The starting design was a 120-residue nanobody that sat against a VOC domain-containing protein, touching it with all three CDR loops and part of its framework.

Target sequence: MREVPVGSIHHLEIWVPFLERAREEWGWLLGELGYEPFQEWPTGCSWKLNGTYVVVEQTDAITGTSHRRTDPGVNHVAFHAGTRENVDRIRALGADAGWYEMFESKYPHAGGPDHYAAYLLNTDSYEVELVAE

Starting nanobody: QVQLQESGGGLVQPGGSLRLSCTASESIENLLIMGWYRQISGKERELVARIILSDGFKDYSDSVKGRFTITRDNTKNTVYLQMNSLKRGDTAVYYCNAKYATGTTRSEIWGQGTQVTVSS

Predicted starting complex, target first:
Amino acid sequence: MREVPVGSIHHLEIWVPFLERAREEWGWLLGELGYEPFQEWPTGCSWKLNGTYVVVEQTDAITGTSHRRTDPGVNHVAFHAGTRENVDRIRALGADAGWYEMFESKYPHAGGPDHYAAYLLNTDSYEVELVAE
Amino acid sequence: QVQLQESGGGLVQPGGSLRLSCTASESIENLLIMGWYRQISGKERELVARIILSDGFKDYSDSVKGRFTITRDNTKNTVYLQMNSLKRGDTAVYYCNAKYATGTTRSEIWGQGTQVTVSS
Repeated sequence: MREVPVGSIHHLEIWVPFLERAREEWGWLLGELGYEPFQEWPTGCSWKLNGTYVVVEQTDAITGTSHRRTDPGVNHVAFHAGTRENVDRIRALGADAGWYEMFESKYPHAGGPDHYAAYLLNTDSYEVELVAE
Repeated sequence: QVQLQESGGGLVQPGGSLRLSCTASESIENLLIMGWYRQISGKERELVARIILSDGFKDYSDSVKGRFTITRDNTKNTVYLQMNSLKRGDTAVYYCNAKYATGTTRSEIWGQGTQVTVSS
């Protein structure tokens, strides 16, 4: 078993205004990317793939009702999504799971002619990028 | 329930302009995306323009970029599509679309459609 590289992302924590909906949306997406359920508690849950896990949590400290991609902070998160065919597949299924395509007119090269990716926005306005290898 | 009211369609000559509007019948707690799709006769419905309401990001199809502009009036739950330099190929039924959520329920609603005809 290989050691986790120093400097790799250990986890990402995402605060959400409504846990039940976010659990469904993030759970679907991360499941399609090979993540498995990891932790669960009254205000949150997580999914893990290898040495990285993603947390969604509805905390009492949250002050907004939607993520604001254009405020200083996180604009989006990109995931390795495998083959071009897998990106096509997840993109096609995303809307039924609350993940709406952002750059539909530019798919699959919104990020440039040598970049194959889908850009999806969920109900809380979090953006993910799914990148083909 | 929530309904989308469209207006502004009609007959116009090539090179002309039209402005479409779409108003949601009531305030929506978590309104995410509003926009316009069109159905050209014999083709599938296609994106024209949409706006993400939380941050104002706009996505246009390549066929209308530079000619059409989507804007929002936050005080009226209304989006507008300014259509300039119209071409015969823009002839279609234009549909307003909105995506929103109420609690755990996600919803997509469509207007009834408005005809835009570009003809001399």

Residues are numbered sequentially along each chain, not by an antibody scheme. All structures and effects on binding here are a model's predictions, presumably reasonable but never measured.

The nanobody's CDR1 lay over the target's Tyr100, Leu121 and Thr123. CDR2 followed the target loop through Met102 and Phe103 and reached across to Arg69, while CDR3 met the target's Phe18 and the helix bearing Arg21, Glu24 and Glu25. A script chose the edits, applying each set to the best design so far.

## Step 1: Ile52→Val and Arg106→Pro

In CDR2, Ile52 rested on the target's Met102 and Leu121. In CDR3, Arg106 formed salt bridges with the target's Glu24 and Glu25 and lay against Gly98. The variant was predicted to bind far more weakly and could not be placed reliably. Valine shortens a hydrophobic contact, while proline removes the charge and constrains the backbone, so either could have been responsible.

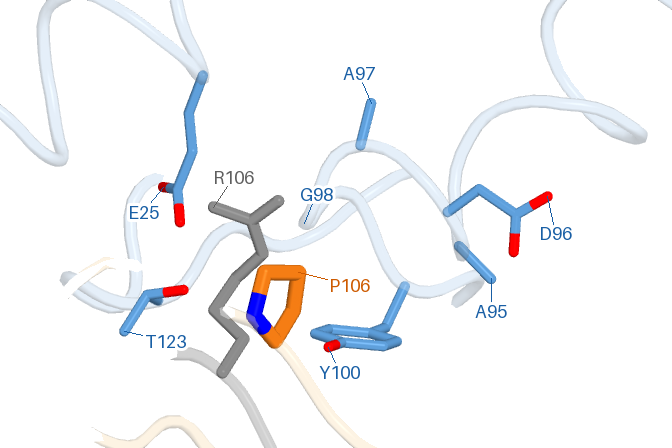
Arg106→Pro near the target's Glu25, Gly98 and Tyr100, with the old side chain gray, the new one orange and target residues blue. Here and below, any dashes link polar atoms that lie close in one sampled model; the text counts only contacts that most of the models share.

## Step 2: Leu32→His and Gly103→Tyr

Leu32 in CDR1 touched the target's Tyr100, Leu121 and Thr123, and the backbone of Gly103 in CDR3 hydrogen-bonded to the target's Arg21. Predicted binding was much weaker, with no dependable pose. Histidine may be too polar for that patch, or tyrosine too large for a glycine's place.

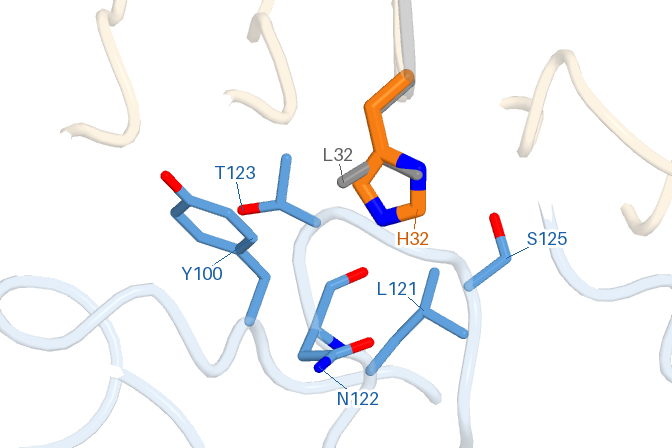
Leu32→His, laid onto the earlier design's pose, beside the target's Tyr100, Leu121 and Thr123.

## Step 3: Ile33→Asp and Gly103→Leu

Ile33 in CDR1 leaned on the target's Tyr100, and Gly103 made its backbone bond to the target's Arg21. This pair was predicted to bind far more weakly, and its position was uncertain. Putting a carboxylate against an aromatic ring was probably costly, and leucine may have crowded CDR3.

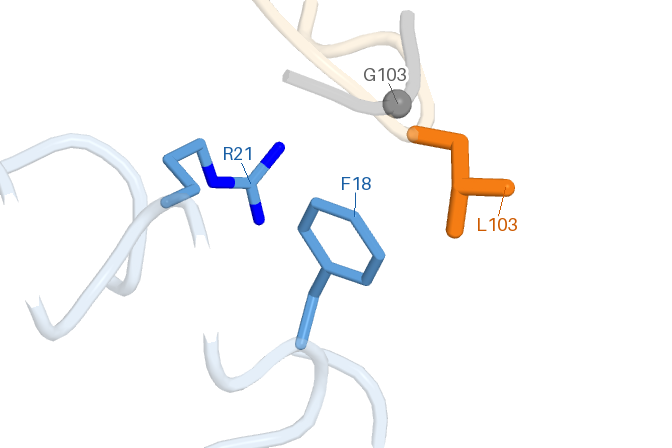
Gly103→Leu beside the target's Phe18 and Arg21.

## Step 4: Asp55→Ser and Gly103→Gln

Asp55 in CDR2 formed a salt bridge with the target's Arg69 and touched Thr70, while Gly103 bonded to the target's Arg21. The model predicted much weaker binding and found no convincing arrangement. Serine cannot supply the charge pairing, and glutamine, like tyrosine and leucine, adds considerable bulk at 103.

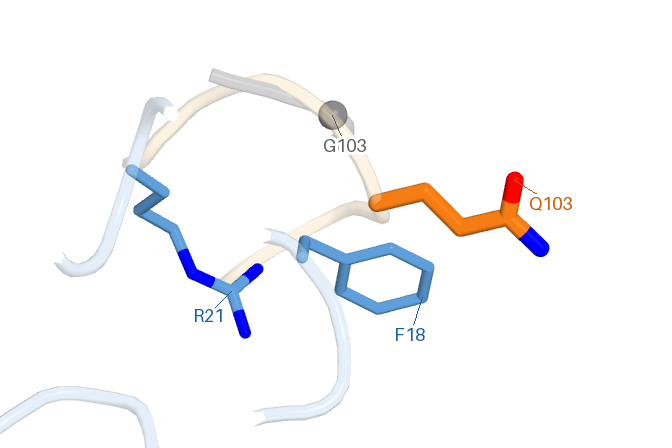
Gly103→Gln with the target's Phe18 and Arg21.

## Step 5: Phe57→His and Arg106→Val

Phe57 in CDR2 lay across the target's Met102 and Phe103, and Arg106 paired with the target's Glu24 and Glu25. The result was predicted to bind far more weakly, without a trustworthy pose. Valine offers those glutamates no counter-charge, a plausible cause, though the histidine may have contributed.

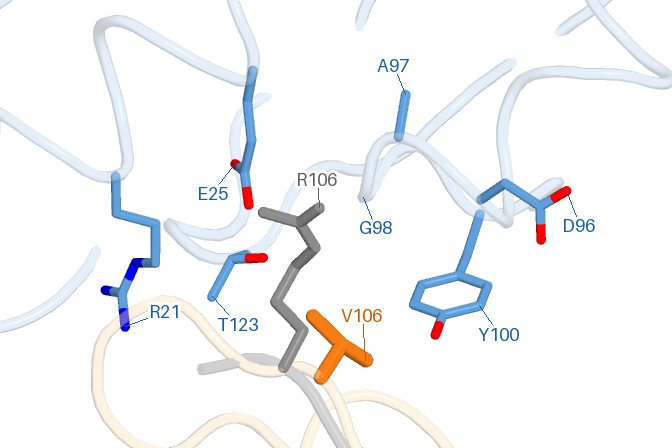
Arg106→Val near the target's Glu25, Gly98 and Thr123.

## Step 6: Gly103→Ala and Glu108→Asp

Gly103 held the target's Arg21 through its backbone, whereas Glu108, also in CDR3, had no steady contact with the target. The variant was predicted to bind more tightly and became the best design so far.

Ala103 now touched the target's Phe18, a contact the nanobody's Thr104 gave up. The nanobody's Thr102 took over the backbone bond to Arg21, and its Ala101 lost touch with that arginine. Further away, framework Tyr37 gained a hydrogen bond to the target's Glu104, and CDR2's Asp59 a salt bridge to the target's Lys106. A methyl group may be just enough to reach Phe18 without crowding. Asp108 still made no steady contact, but an indirect contribution cannot be excluded.

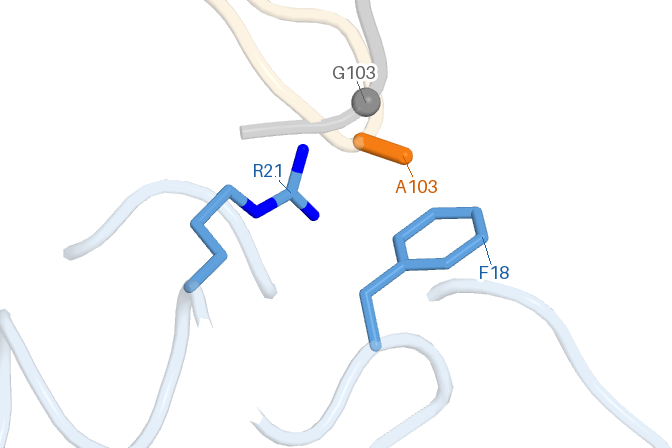
Gly103→Ala next to the target's Phe18 and Arg21.

## Step 7: Asp55→Met and Phe57→His

Asp55 engaged the target's Arg69 and Thr70, and Phe57 covered the target's Met102 and Phe103. Against the new best design, predicted binding was far weaker.

Met55 still touched Arg69, but without the salt bridge or the Thr70 contact, and His57 kept only Phe103. The bonds newly made by the nanobody's Tyr37 and Asp59 also disappeared. Losing the charge pair may have loosened this whole side of the interface, although the two edits cannot be separated.

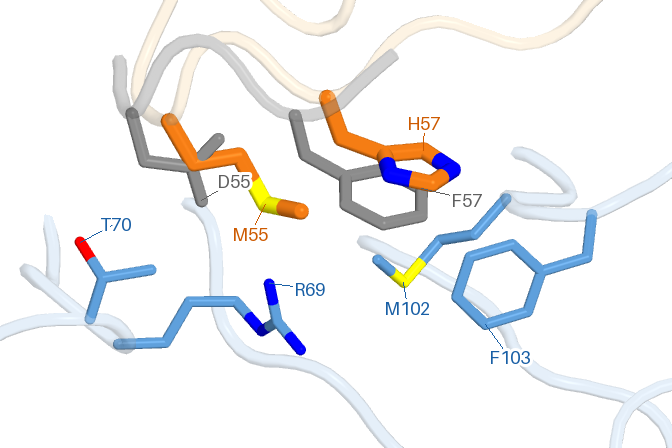
Asp55→Met and Phe57→His with the target's Arg69, Thr70, Met102 and Phe103.

## Step 8: Asp55→Tyr and Ala103→Tyr

Asp55 was paired with the target's Arg69, and Ala103 sat against the target's Phe18. With both tyrosines, the nanobody was expected to bind much more weakly and had no well-defined position. One ring removed a charge, and the other probably overfilled a space that suited alanine.

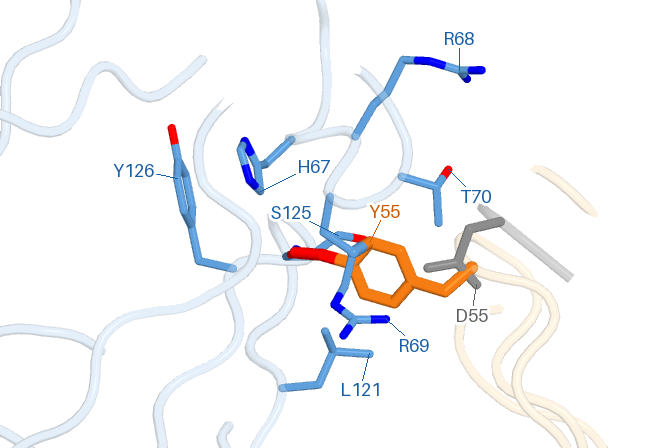
Asp55→Tyr beside the target's Arg68, Arg69 and Thr70.

## Step 9: Asp55→Thr and Asp59→Arg

Asp55 bridged to the target's Arg69. Asp59 hydrogen-bonded to the target's Ser105 and the backbone of Glu104, and paired with Lys106. Much weaker binding was predicted, and the pose was unreliable. Both acids were gone, and an arginine facing Lys106 would probably turn attraction into repulsion.

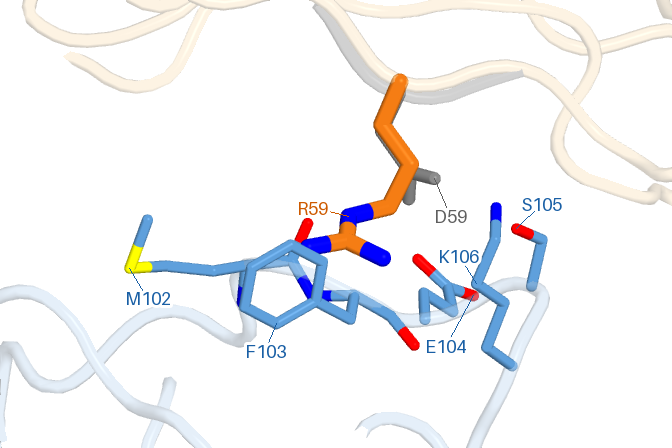
Asp59→Arg, laid onto the earlier design's pose, near the target's Glu104, Ser105 and Lys106.

## Step 10: Asp55→Trp and Arg106→Leu

Asp55 met the target's Arg69 and Thr70. Arg106, in the best design so far, paired with the target's Glu25 and touched Gly98 and Thr123. The variant was predicted to bind far more weakly, and the model could not settle its placement. Hydrophobic side chains presumably could not make up for salt bridges lost in both loops.

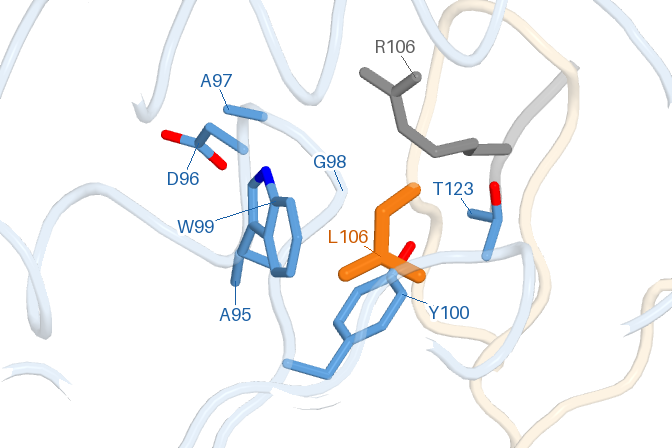
Arg106→Leu, laid onto the earlier design's pose, near the target's Gly98, Tyr100 and Thr123.

## Step 11: Leu32→Met and Ile33→Val

Leu32 now rested on the target's Thr123, and Ile33 on the target's Tyr100. Predicted binding became much weaker, with no credible pose. The contacts do not explain so large an effect from such conservative edits, though valine may have been too short to cover Tyr100.

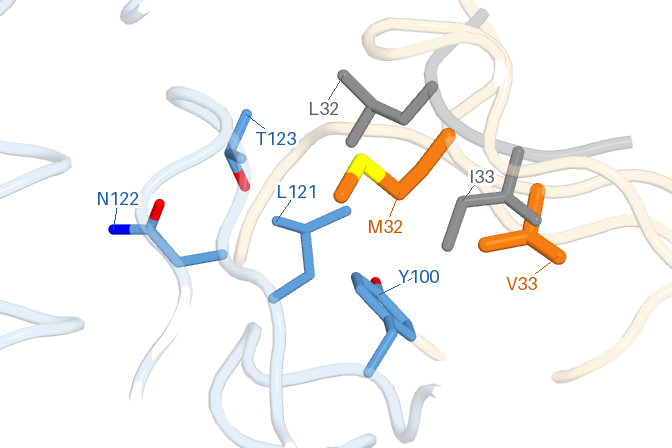
Leu32→Met and Ile33→Val by the target's Tyr100, Leu121 and Thr123.

## Step 12: Ser54→Asp and Asp59→Ser

Ser54 in CDR2 hydrogen-bonded to the target's Ser125, and Asp59 held the target's Glu104, Ser105 and Lys106. This combination was predicted to bind far more weakly and could not be positioned with confidence. Serine at 59 is uncharged and probably too short to keep that network, while a new acid next to the nanobody's Asp55 may have added strain.

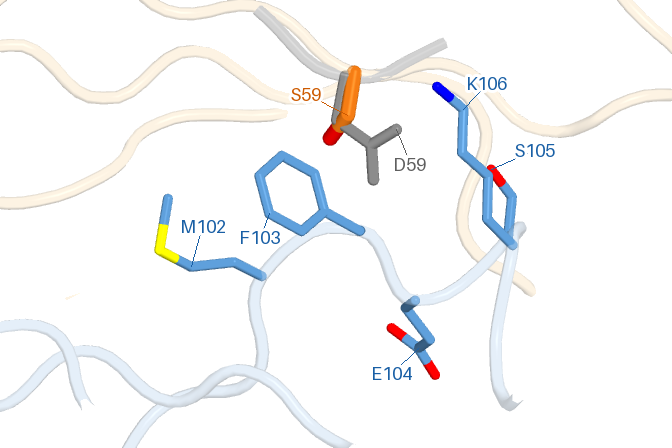
Asp59→Ser near the target's Glu104, Ser105 and Lys106.

## Step 13: Leu32→Phe and Ile33→His

Leu32 and Ile33 contacted the target's Thr123 and Tyr100, respectively. The prediction was for much weaker binding, and the arrangement remained uncertain. Adjacent rigid rings, one of them polar, may fit this patch less well than aliphatic chains.

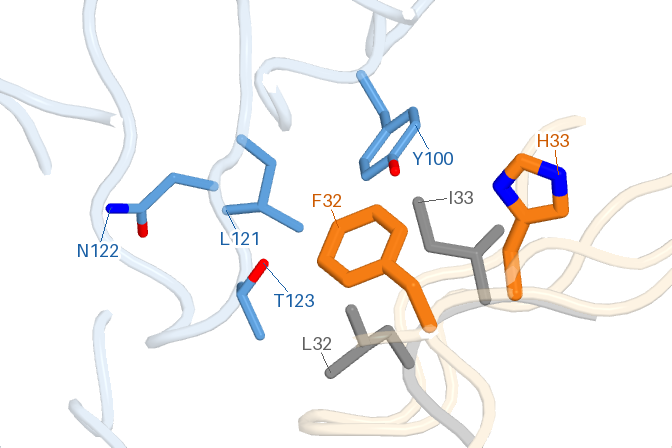
Leu32→Phe and Ile33→His beside the target's Tyr100, Leu121 and Thr123.

## Step 14: Phe57→Gly and Ala101→Asp

Phe57 lay on the target's Met102 and Phe103, and Ala101 in CDR3 touched the target's Thr123. The variant was expected to bind far more weakly, and no stable placement emerged. Glycine leaves no side chain to meet Phe103, and aspartate may have been repelled by the target's nearby Glu25.

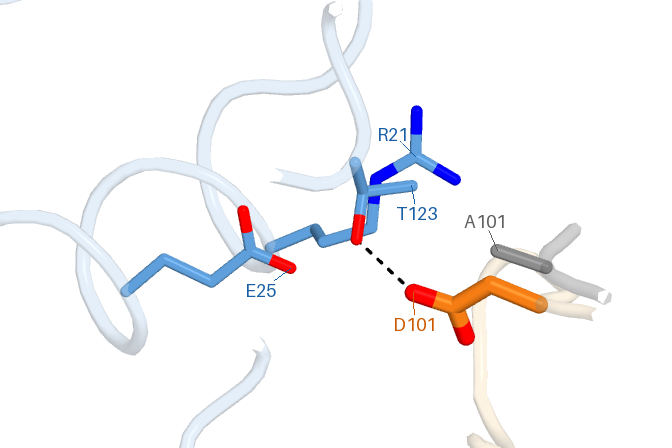
Ala101→Asp among the target's Arg21, Glu25 and Thr123.

## Step 15: Phe57→Leu and Ala101→Leu

Phe57 covered the target's Met102 and Phe103, while Ala101 sat against the target's Thr123. The two leucines gave much weaker predicted binding and a doubtful pose. Position 101 may have little room beyond a methyl group, but both edits there came alongside a change at 57.

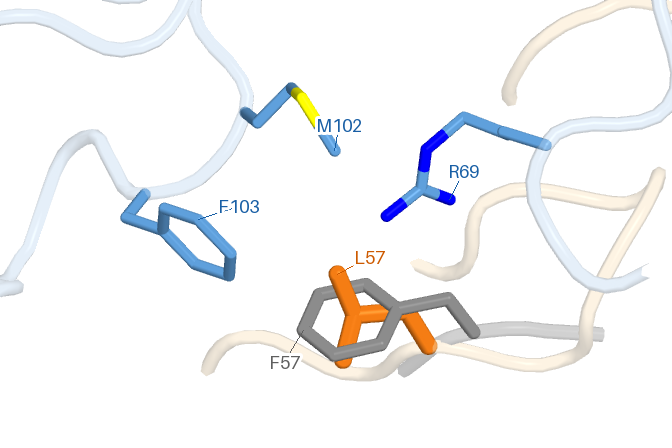
Phe57→Leu near the target's Arg69, Met102 and Phe103.

## Step 16: Leu32→Ile and Ser54→Val

Leu32 touched the target's Thr123, and Ser54 hydrogen-bonded to the target's Ser125. This variant was predicted to bind more tightly, and both edits were carried forward.

Ile32 kept the Thr123 contact. Val54 gave up Ser125 and instead bonded through its backbone to the target's Arg68. The β-branched side chains may have steadied their loops, but the contacts do not show which edit mattered.

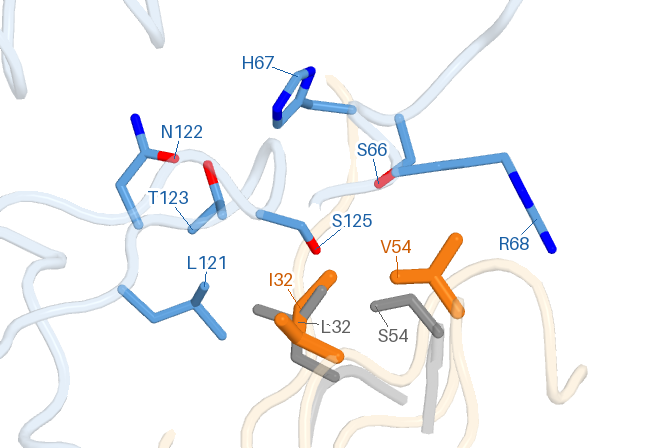
Leu32→Ile and Ser54→Val with the target's Arg68, Thr123 and Ser125.

## Step 17: Ile33→Met and Phe57→Glu

Ile33 by now touched the target's Tyr100 and Leu121, and Phe57 still lay on the target's Met102 and Phe103. Tighter binding was predicted, and the variant became the best design so far.

Met33 kept both contacts and also reached Met102, while Glu57 retained only Phe103. The nanobody's Asp59 added a hydrogen bond to the backbone of the target's Ser105. The long, flexible methionine may have taken over the Met102 contact that the ring gave up. Whether glutamate helped or was merely tolerated is unknown.

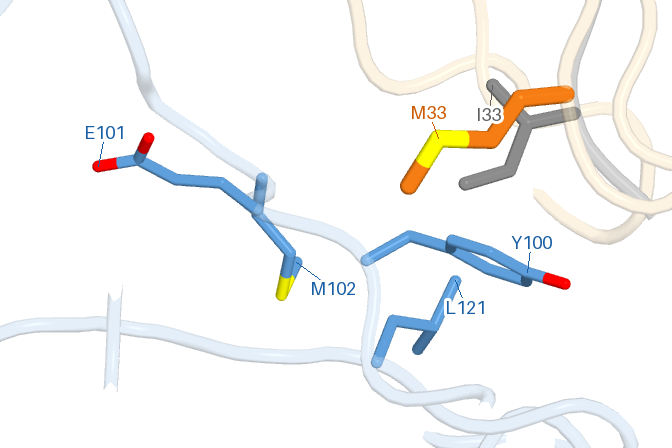
Ile33→Met against the target's Tyr100, Met102 and Leu121.

## The final design

The best design overall came from step 17 and carried Leu32→Ile, Ile33→Met, Ser54→Val, Phe57→Glu, Gly103→Ala and Glu108→Asp. It was predicted to bind far more tightly than the starting nanobody, with a confidently modelled interface.

Final nanobody: QVQLQESGGGLVQPGGSLRLSCTASESIENLIMMGWYRQISGKERELVARIILVDGEKDYSDSVKGRFTITRDNTKNTVYLQMNSLKRGDTAVYYCNAKYATATTRSDIWGQGTQVTVSS

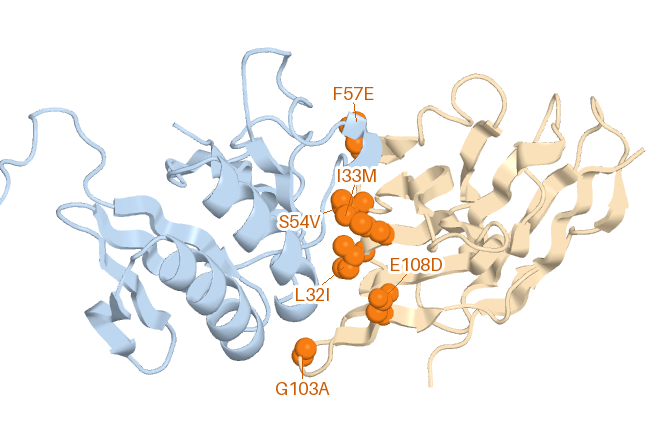
The whole final complex, with the target pale blue, the nanobody pale orange and side chains that differ from the start as orange spheres.

## What this target wants

Because edits always came in pairs, preferences at single positions remain inferences. The predictions favor aliphatic side chains over the target's Tyr100, Met102, Leu121 and Thr123, supplied here by the nanobody's Ile32, Met33 and Ile52. Shape appears to matter, since even conservative swaps could accompany large predicted losses.

Around that patch, they favor complementary charges: the nanobody's Asp55 for the target's Arg69, Asp59 for the target's Ser105 and Lys106, and Arg106 for the target's Glu24 and Glu25. Every variant that replaced one of these was predicted to bind far more weakly. The nanobody's Tyr37 and Arg50, never edited, also held the target's Glu104.

In CDR3, the predictions favor small residues, with alanine at 101 against the target's Thr123 and at 103 against its Phe18. Position 57 did not need a ring, at least with methionine at 33, and position 54 did not need its hydroxyl. The changes to avoid are removing the paired charges, adding bulk at 101 or 103, and placing polar or aromatic side chains at 32 and 33.